# A nanobody against a CRM domain-containing protein

How do you grip a surface that is oily and charged at once? That is the problem this site poses. Our target, a CRM domain-containing protein, presents a helix on which leucine and valine sit among glutamates. Beside it runs a hydrophobic strand, with arginines in nearby loops. Covering the nonpolar patches means approaching charges that would otherwise be surrounded by water.

Here is the target: MPLTNEQKKQYKSIGHDLKPVLIVAGNGLTEGVLVELERALADHELIKVEIRSEDREARAEAIAGLCKAGRAELVQTIGKKALIYRRNPQPNKQLSNIHRYK

And here is the starting nanobody, with 125 residues: EVQLVESGGGLVQPGGSLRLSCAASGFTLRYNIMAWFRQAPGKEREGVSGIFPALGYTYYADSVKGRFTISSDNAKNTVYLQMNSLRPEDTAVYYCARKDYKRTGRRVEEQRTYWGKGTLVTVSS

The predicted pose of the binder on its target:
């Protein structure tokens, strides 16, 4: 179920202080990136990723690919960073960025 | 202990089909990159296809796209490679592999690959 506009606003606020946990570089969506993407989404639900490309169009494609591959929703882009979200039905409340920020 | 056991190889005519199986033990298939590689006589081992079951992500070498399908059964801890429209150039020993990665800071690097013993596929008249 897609995020509501109010949920996106809330998640953007949470995301403001998050540091990127994953870098996607010139190799794009490598197997290693996919493994870490899954671990980060499962643990934290809301994560910030950094796309190290000077090409704005290439960055947009990489973000779309991450979201598709991770079955995640794009919340926000800021420069070379993207905030993405995937709900974990059984979250670890100590690791989830949604639950530990009450 | 990580073990990978391939089966399903054999002799088949061009245009035929085979289904390879890789029974995995010692780890949970779902959270690991699994791949098929092949090595023809006198050639270097090459990647054929891979799967990351947790995300439902699959990929294929250009030479096999549209003809080969990788899949997994997490309950049976088994990876499959369905090979259709086989050609003589597909003749090789096929290996199942688990590819491990480690995180160094915010980057990810290959660490180790676990290999099965291989299963021979021969495509010939």
């Amino acid at each position: 179920m897609p995020l509501t506009n109010e949920q996106k606003k809330q998640y953007k606020s949470i995301g403001h202080d998050l540091k990127p946990v994953l870098i996607v570089a010139g190799n794009g969506l490598t197997e290693g990136v996919l493994v870490e993407l899954e671990r980060a989404l499962a643990d934290h639900e809301l994560i910030k990723v950094e796309i190290r490309s000077e090409d704005r169009e290439a960055r947009a494609e990489a973000i779309a690919g991450l979201c598709k591959a991770g079955r995640a929703e794009l919340v926000q882009t800021i420069g070379k960073k993207a905030l993405i979200y995937r709900r974990n039905p059984q979250p670890n409340k100590q690791l989830s960025n949604i639950h530990r920020y009450k | 202990e990580v073990q990978l056991v391939e089966s399903g190889g054999g002799l088949v005519q061009p245009g035929g089909s085979l289904r390879l199986s890789c029974a995995a033990s010692g780890f949970t298939l779902r959270y690991n990159i699994m791949a098929w590689f092949r090595q023809a006589p006198g050639k270097e081992r090459e990647g054929v296809s891979g799967i990351f079951p947790a995300l439902g992500y699959t990929y294929y070498a250009d030479s096999v796209k549209g003809r080969f399908t990788i899949s997994s059964d997490n309950a049976k801890n088994t990876v499959y490679l369905q090979m259709n429209s086989l050609r003589p150039e597909d003749t090789a020993v096929y290996y199942c592999a688990r590819k491990d990665y480690k995180r160094t800071g915010r980057r990810v690097e290959e660490q180790r690959t676990y290999w099965g013993k291989g299963t021979l596929v021969t495509v010939s008249s």

We number each chain sequentially, without an antibody numbering scheme. All the structures and effects on binding you will meet are computed, and none is measured.

At the outset, the binder's CDR1 and CDR2 lie against the target helix, around E31, L34, V35 and E38. CDR3 touches the same helix and reaches across to the strand at target I23. Each trial mutates the best design so far and is compared with it.

## R107H

We begin with R107H in CDR3, which ranks about level with the starting design. Binder R107 sits near target R52, positive beside positive. Histidine removes that pairing and rests against target I23. The exchange sounds attractive but brings no evident gain, so we keep the arginine.

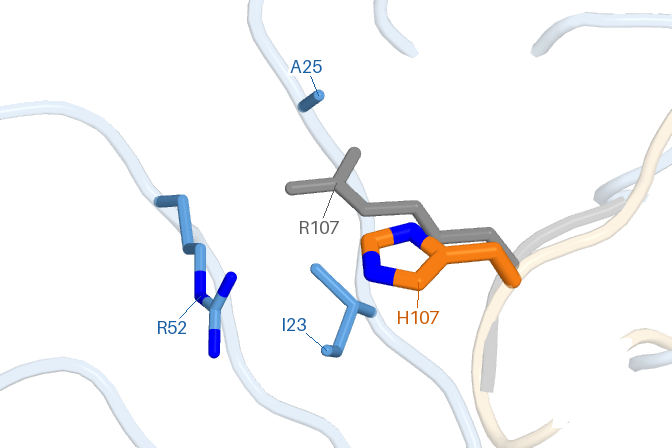
R107H is shown with target I23, A25 and R52, with the old side chain in gray, the new one in orange and target residues in blue. The close-ups each come from a single predicted structure, whose polar contacts are dashed; the text counts only contacts that most of the models share.

## Y57D/Y101F

The pair Y57D/Y101F ranks far lower. In CDR2, Y57 covers target L34, while in CDR3, Y101 hydrogen-bonds to target E31 and lies against both it and G32. The variant has no reliable docked structure to inspect. Aspartate is a poor cover for leucine, and phenylalanine has no hydroxyl to offer a glutamate, so either mutation could be responsible. Both tyrosines stay.

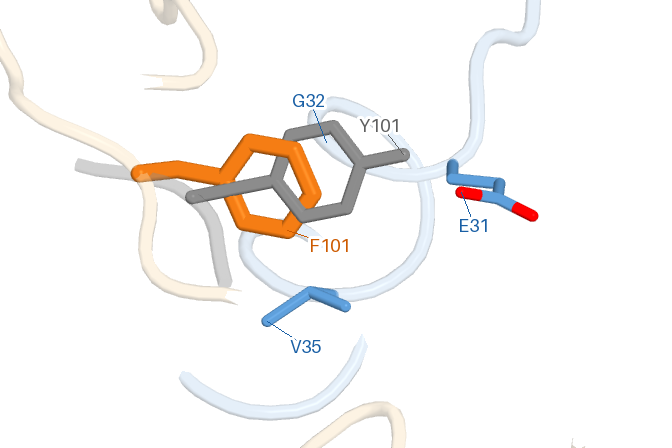
Y101F is shown with target E31, G32 and V35.

## R106L

R106L, in CDR3, is predicted to stabilize the complex. The binder's arginine touches target V21 and I23 and forms a salt bridge with E50, but it also sits near target R52. Leucine keeps the nonpolar contacts and the backbone hydrogen bond to I23 while shedding both charge interactions. Apparently a hydrophobic side chain suits this strand well enough to make the salt bridge dispensable. We carry R106L forward.

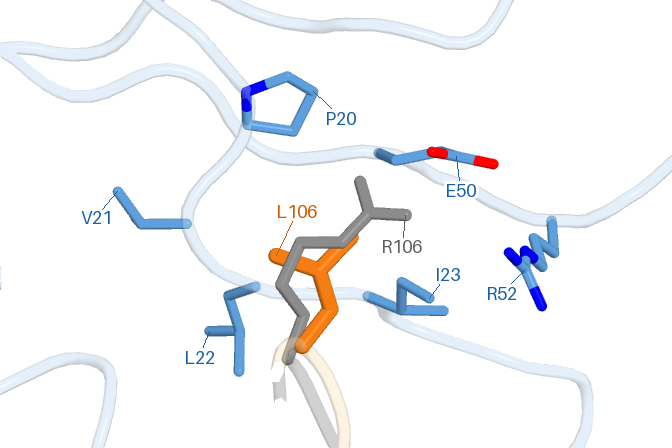
R106L is shown with target P20, V21, L22, I23, E50 and R52.

## F52Y/L55M

In CDR2, F52Y/L55M underperforms in silico. Binder Y52 meets target L34, V35 and E38, just as the phenylalanine does. Binder M55 keeps L34 and E38 and reaches target L37 and A69, but loses the leucine's contact with G70 and its backbone hydrogen bond to R71. The cost may lie in that shift, or in bringing a hydroxyl to a largely nonpolar patch. We keep neither mutation.

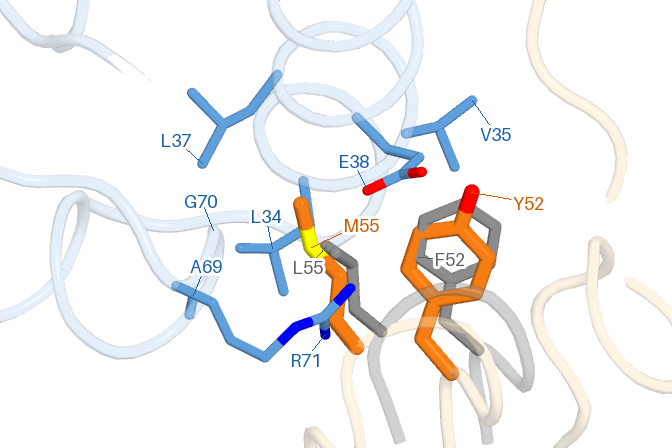
F52Y/L55M is shown with target L34, V35, L37, E38, A69, G70 and R71.

## Y31P/Y59G

With Y31P/Y59G, the design ranks much lower, and its placement on the target becomes uncertain. Binder Y31, in CDR1, only grazes target E38, whereas Y59, in CDR2, leans on target E31 and hydrogen-bonds to it. Proline restricts a backbone and glycine loosens one, so altered loop shape could matter as much as lost contacts. We set the pair aside.

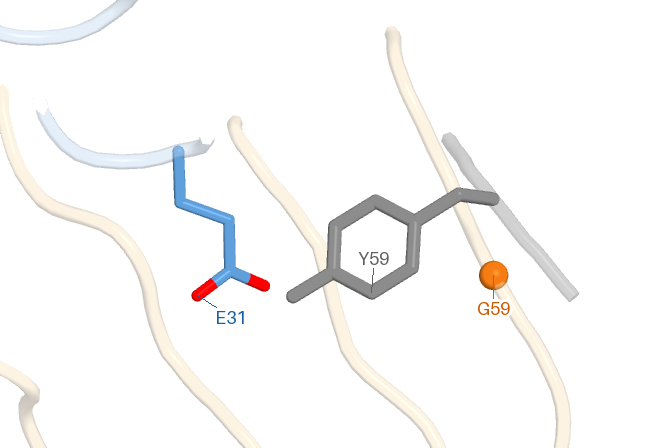
Y59G is shown with target E31.

## G56D/Y59S

G56D/Y59S, both in CDR2, outperforms the best design so far in silico. Where binder G56 only brushes target R71, aspartate forms a salt bridge with it. Meanwhile, S59 gives up the tyrosine's hydrogen bond and scarcely reaches target E31, and binder K99 stops packing against that glutamate, though their salt bridge remains.

The new charge pair is a plausible source of the gain, but the mutations arrive together, so we cannot assign credit. We do learn that this design can manage without Y59. Both mutations go forward.

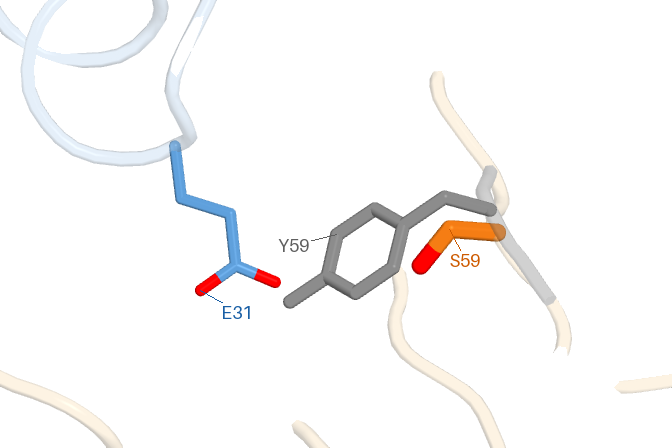
Y59S is shown with target E31.

## L55I/Y57D

L55I/Y57D is predicted to destabilize the complex severely, and no dependable binding mode emerges. Both original CDR2 residues cover target L34, and L55 also meets target E38 and A69. Isoleucine branches closer to the backbone and may fit differently, while aspartate puts a charge where a ring covers nonpolar surface. Y57D recurs from an earlier large drop, which makes it a suspect without isolating it. We retain L55 and Y57.

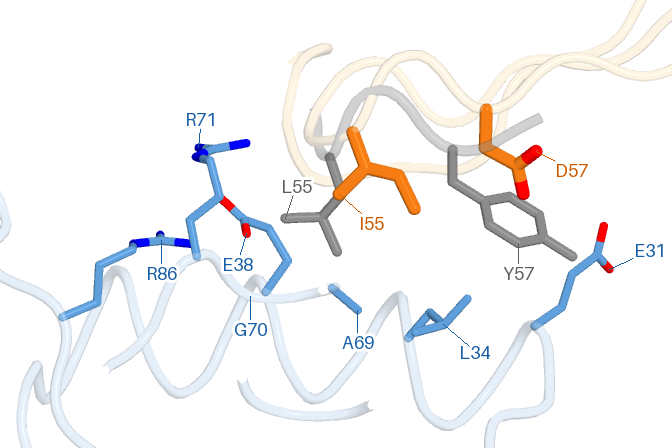
L55I/Y57D is shown with target E31, L34, E38, A69, G70, R71 and R86.

## R107Y

Back in CDR3, R107Y leaves the ranking essentially unchanged. Tyrosine lies against target I23 and hydrogen-bonds to target R52, replacing the arginine's like-charge encounter. As with histidine, the contacts look better and do not explain the flat result. The position seems tolerant, and R107 stays.

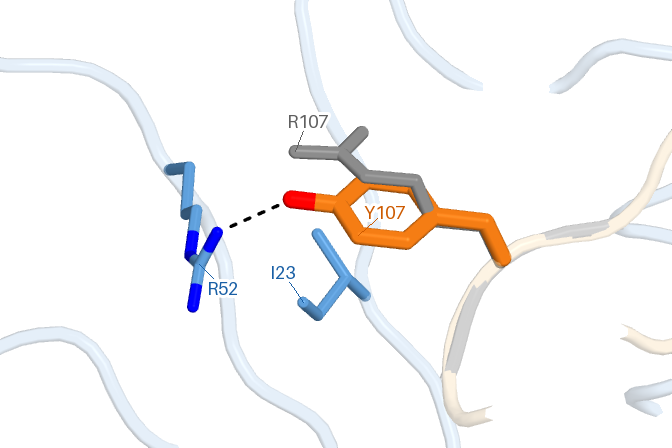
R107Y is shown with target I23 and R52.

## D56G/L106G

The double mutation D56G/L106G ranks lower. Returning to glycine in CDR2 removes the salt bridge to target R71. In CDR3, G106 preserves the backbone hydrogen bond to target I23 but loses the leucine's packing against V21, L22 and I23. Either loss could account for the decline, so we hold on to D56 and L106.

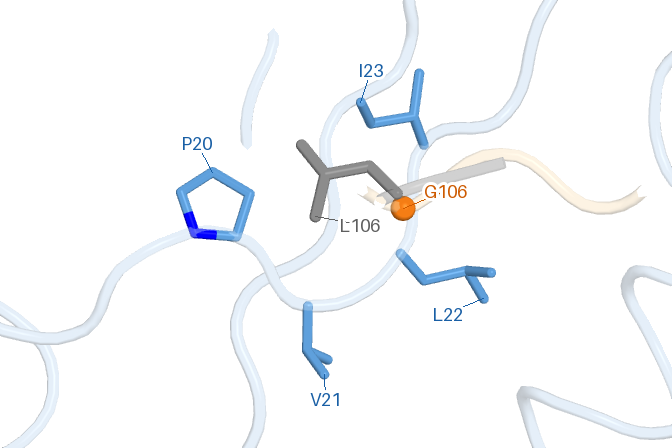
L106G is shown with target P20, V21, L22 and I23.

## Y57F/L106R

Y57F/L106R also underperforms in silico. Binder F57 still covers target L34. Binder R106 touches target P20, V21 and I23 and keeps the backbone hydrogen bond, but it loses L22 and again puts a positive charge near target R52. That fits the earlier preference for leucine, although the missing hydroxyl at binder position 57 may contribute. Neither mutation is kept.

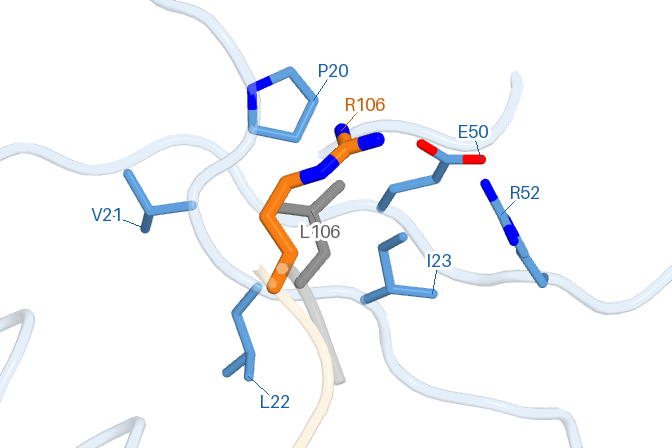
L106R is shown with target P20, V21, L22, I23, E50 and R52.

## Y31F/Y57P

For Y31F/Y57P, the prediction is a strongly destabilized complex, with no trustworthy docking. Binder Y31 has only a glancing contact with target E38, and phenylalanine is a conservative replacement. Proline at binder position 57 removes the ring over target L34 and constrains the CDR2 backbone. That makes it the likelier cause, though only by chemical inference. We discard both.

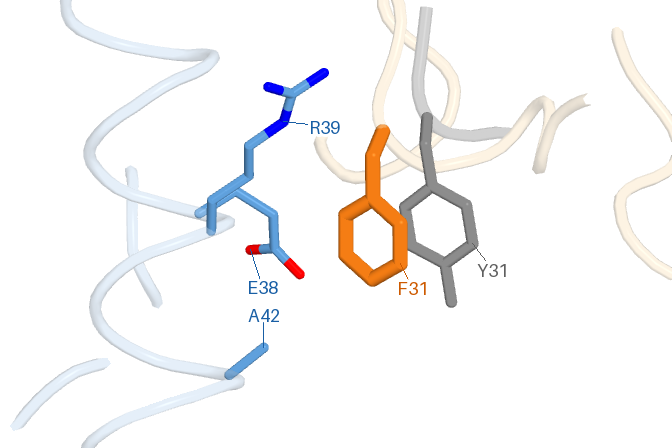
Y31F is shown with target E38, R39 and A42.

## Y101S

On its own, Y101S ranks far below the best design so far. The CDR3 tyrosine spans target E31 and G32 and hydrogen-bonds to the glutamate, and without it the binder finds no convincing position. Serine also has a hydroxyl, but probably lacks the reach and the broad face for this job. Glycine leaves an open spot on the target helix, which a flat ring can cover closely. Y101 remains.

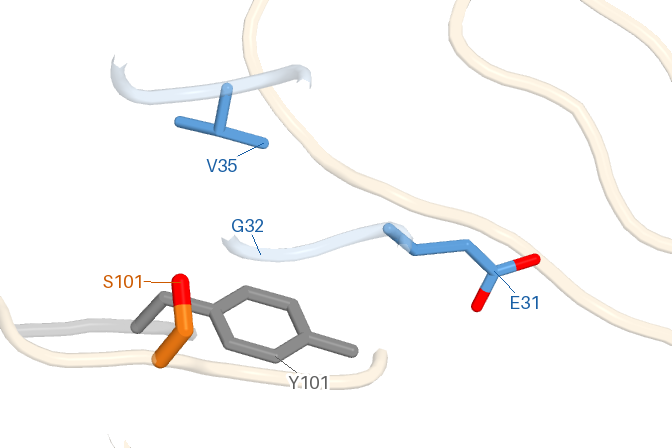
Y101S is shown with target E31, G32 and V35.

## I33S/Y57F

I33S/Y57F underperforms by a wide margin in silico, and the modelled arrangement is unreliable. Binder I33, in CDR1, rests on target E31 and V35, and Y57 on target L34. We have seen F57 keep that contact in another pair, so suspicion falls on the small, polar serine, which would leave V35 less covered. No trial isolates it, however. We keep the original residues.

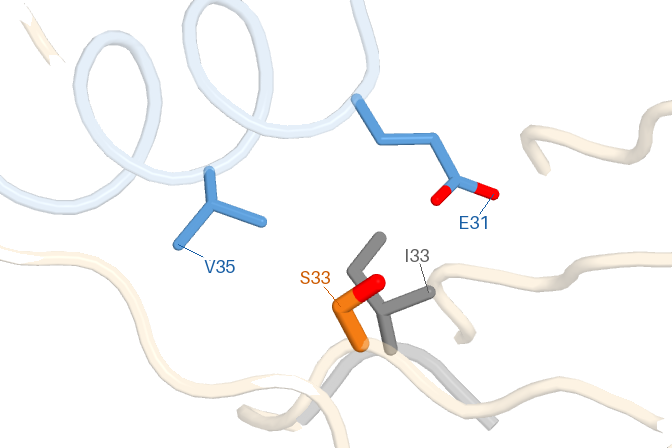
I33S is shown with target E31 and V35.

## F52H/L106Y

F52H/L106Y is predicted to destabilize the complex greatly. In CDR2, H52 keeps target V35 and E38 but loses L34. In CDR3, Y106 keeps only its packing on target I23, losing V21, L22 and the backbone hydrogen bond.

Other contacts shift too. Binder D56 gains a salt bridge to target K68 and a backbone hydrogen bond to A69, binder Y57 hydrogen-bonds to target E31, and binder R107 no longer sits near target R52. These polar changes apparently cannot repay the losses on the helix and strand. We drop the pair.

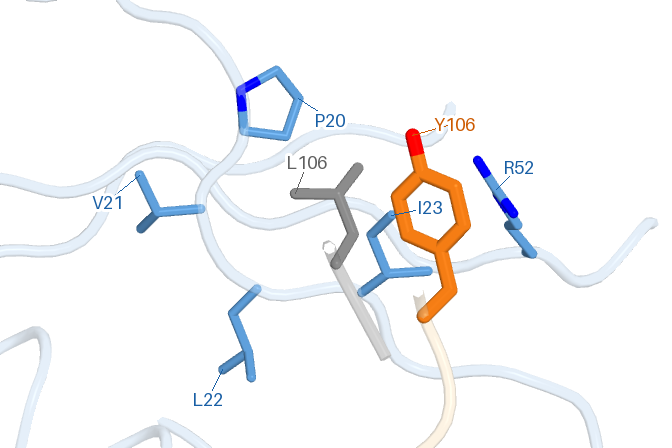
L106Y is shown with target P20, V21, L22, I23 and R52.

## L106D

The single mutation L106D ranks lower. Aspartate forms a salt bridge with target R52, and binder R107 is no longer close to that arginine. But although D106 still touches target I23, it loses V21, L22 and the backbone hydrogen bond. Either charge now underperforms leucine at this position, suggesting that a nonpolar fit along the strand matters more than ion pairing. Leucine stays.

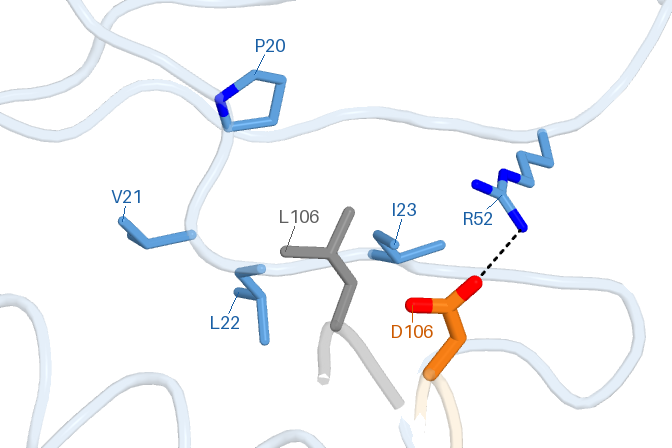
L106D is shown with target P20, V21, L22, I23 and R52.

## N32Y/T113I

N32Y/T113I ranks higher than the best design so far. Neither binder position 32, in CDR1, nor 113, in CDR3, makes a persistent target contact before or after, so the contacts do not explain the gain. The more hydrophobic side chains might support the loops from within the nanobody, but that is conjecture. We carry both forward.

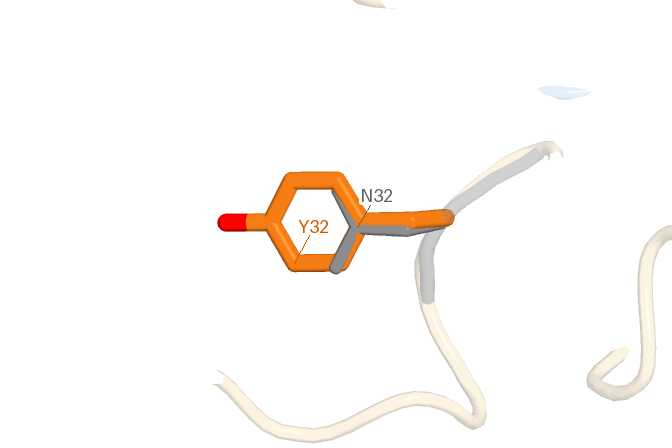
N32Y is shown, with no target residue near enough to be drawn.

## L55Y/K99G

L55Y/K99G underperforms heavily in silico and yields no credible docked model. Binder L55, in CDR2, fits against target L34, E38 and A69, where tyrosine may be too bulky. Glycine at position 99 removes the lysine that pairs with target E31 and may loosen CDR3. We cannot separate these effects, and we keep neither mutation.

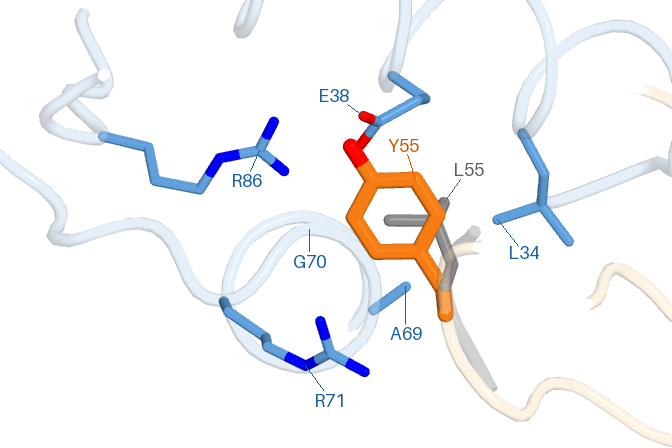
L55Y is shown with target L34, E38, A69, G70, R71 and R86, with the variant superimposed on the earlier design's pose.

## The design with N32Y/G56D/Y59S/R106L/T113I

The best design overall carries N32Y/G56D/Y59S/R106L/T113I. It ranks far higher than the starting nanobody, with moderate confidence in its predicted interface.

Here is its sequence: EVQLVESGGGLVQPGGSLRLSCAASGFTLRYYIMAWFRQAPGKEREGVSGIFPALDYTSYADSVKGRFTISSDNAKNTVYLQMNSLRPEDTAVYYCARKDYKRTGLRVEEQRIYWGKGTLVTVSS

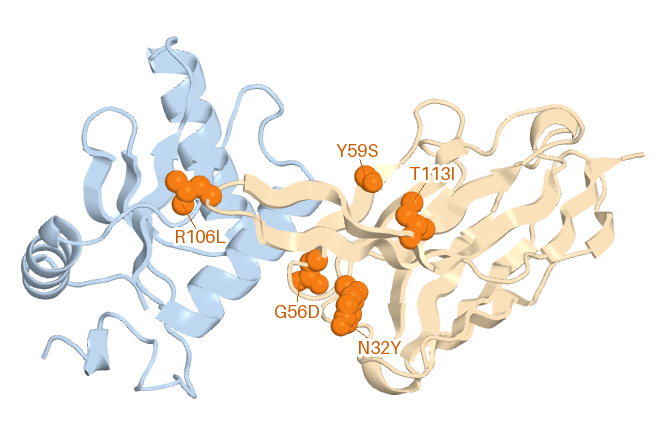
The whole final complex is shown with the target in pale blue, the binder in pale orange and the side chains that differ from the start as orange spheres.

So what does this target want? On its helix, the predictions favor nonpolar cover for L34 and V35, supplied by binder I33, F52, L55 and Y57, although our evidence there comes from paired mutations. They favor tyrosine at binder position 101, lying over target G32 and hydrogen-bonding to E31. On the strand, they favor a medium-sized aliphatic residue at binder position 106, with its backbone hydrogen bond to target I23 intact.

Around these contacts, the best design pairs opposite charges: binder D56 with target R71, K99 with target E31, and R103 with target E36. None is tested alone. Binder position 107 tolerates several side chains, position 59 can be a serine alongside D56, and Y32 with I113 is favored without a steady target contact.

The predictions argue against shrinking binder Y101, putting a charge at position 106, or bringing polar residues or proline into the group that covers the helix. Above all, they favor adding a salt bridge only where the nonpolar packing and backbone hydrogen bonding survive it.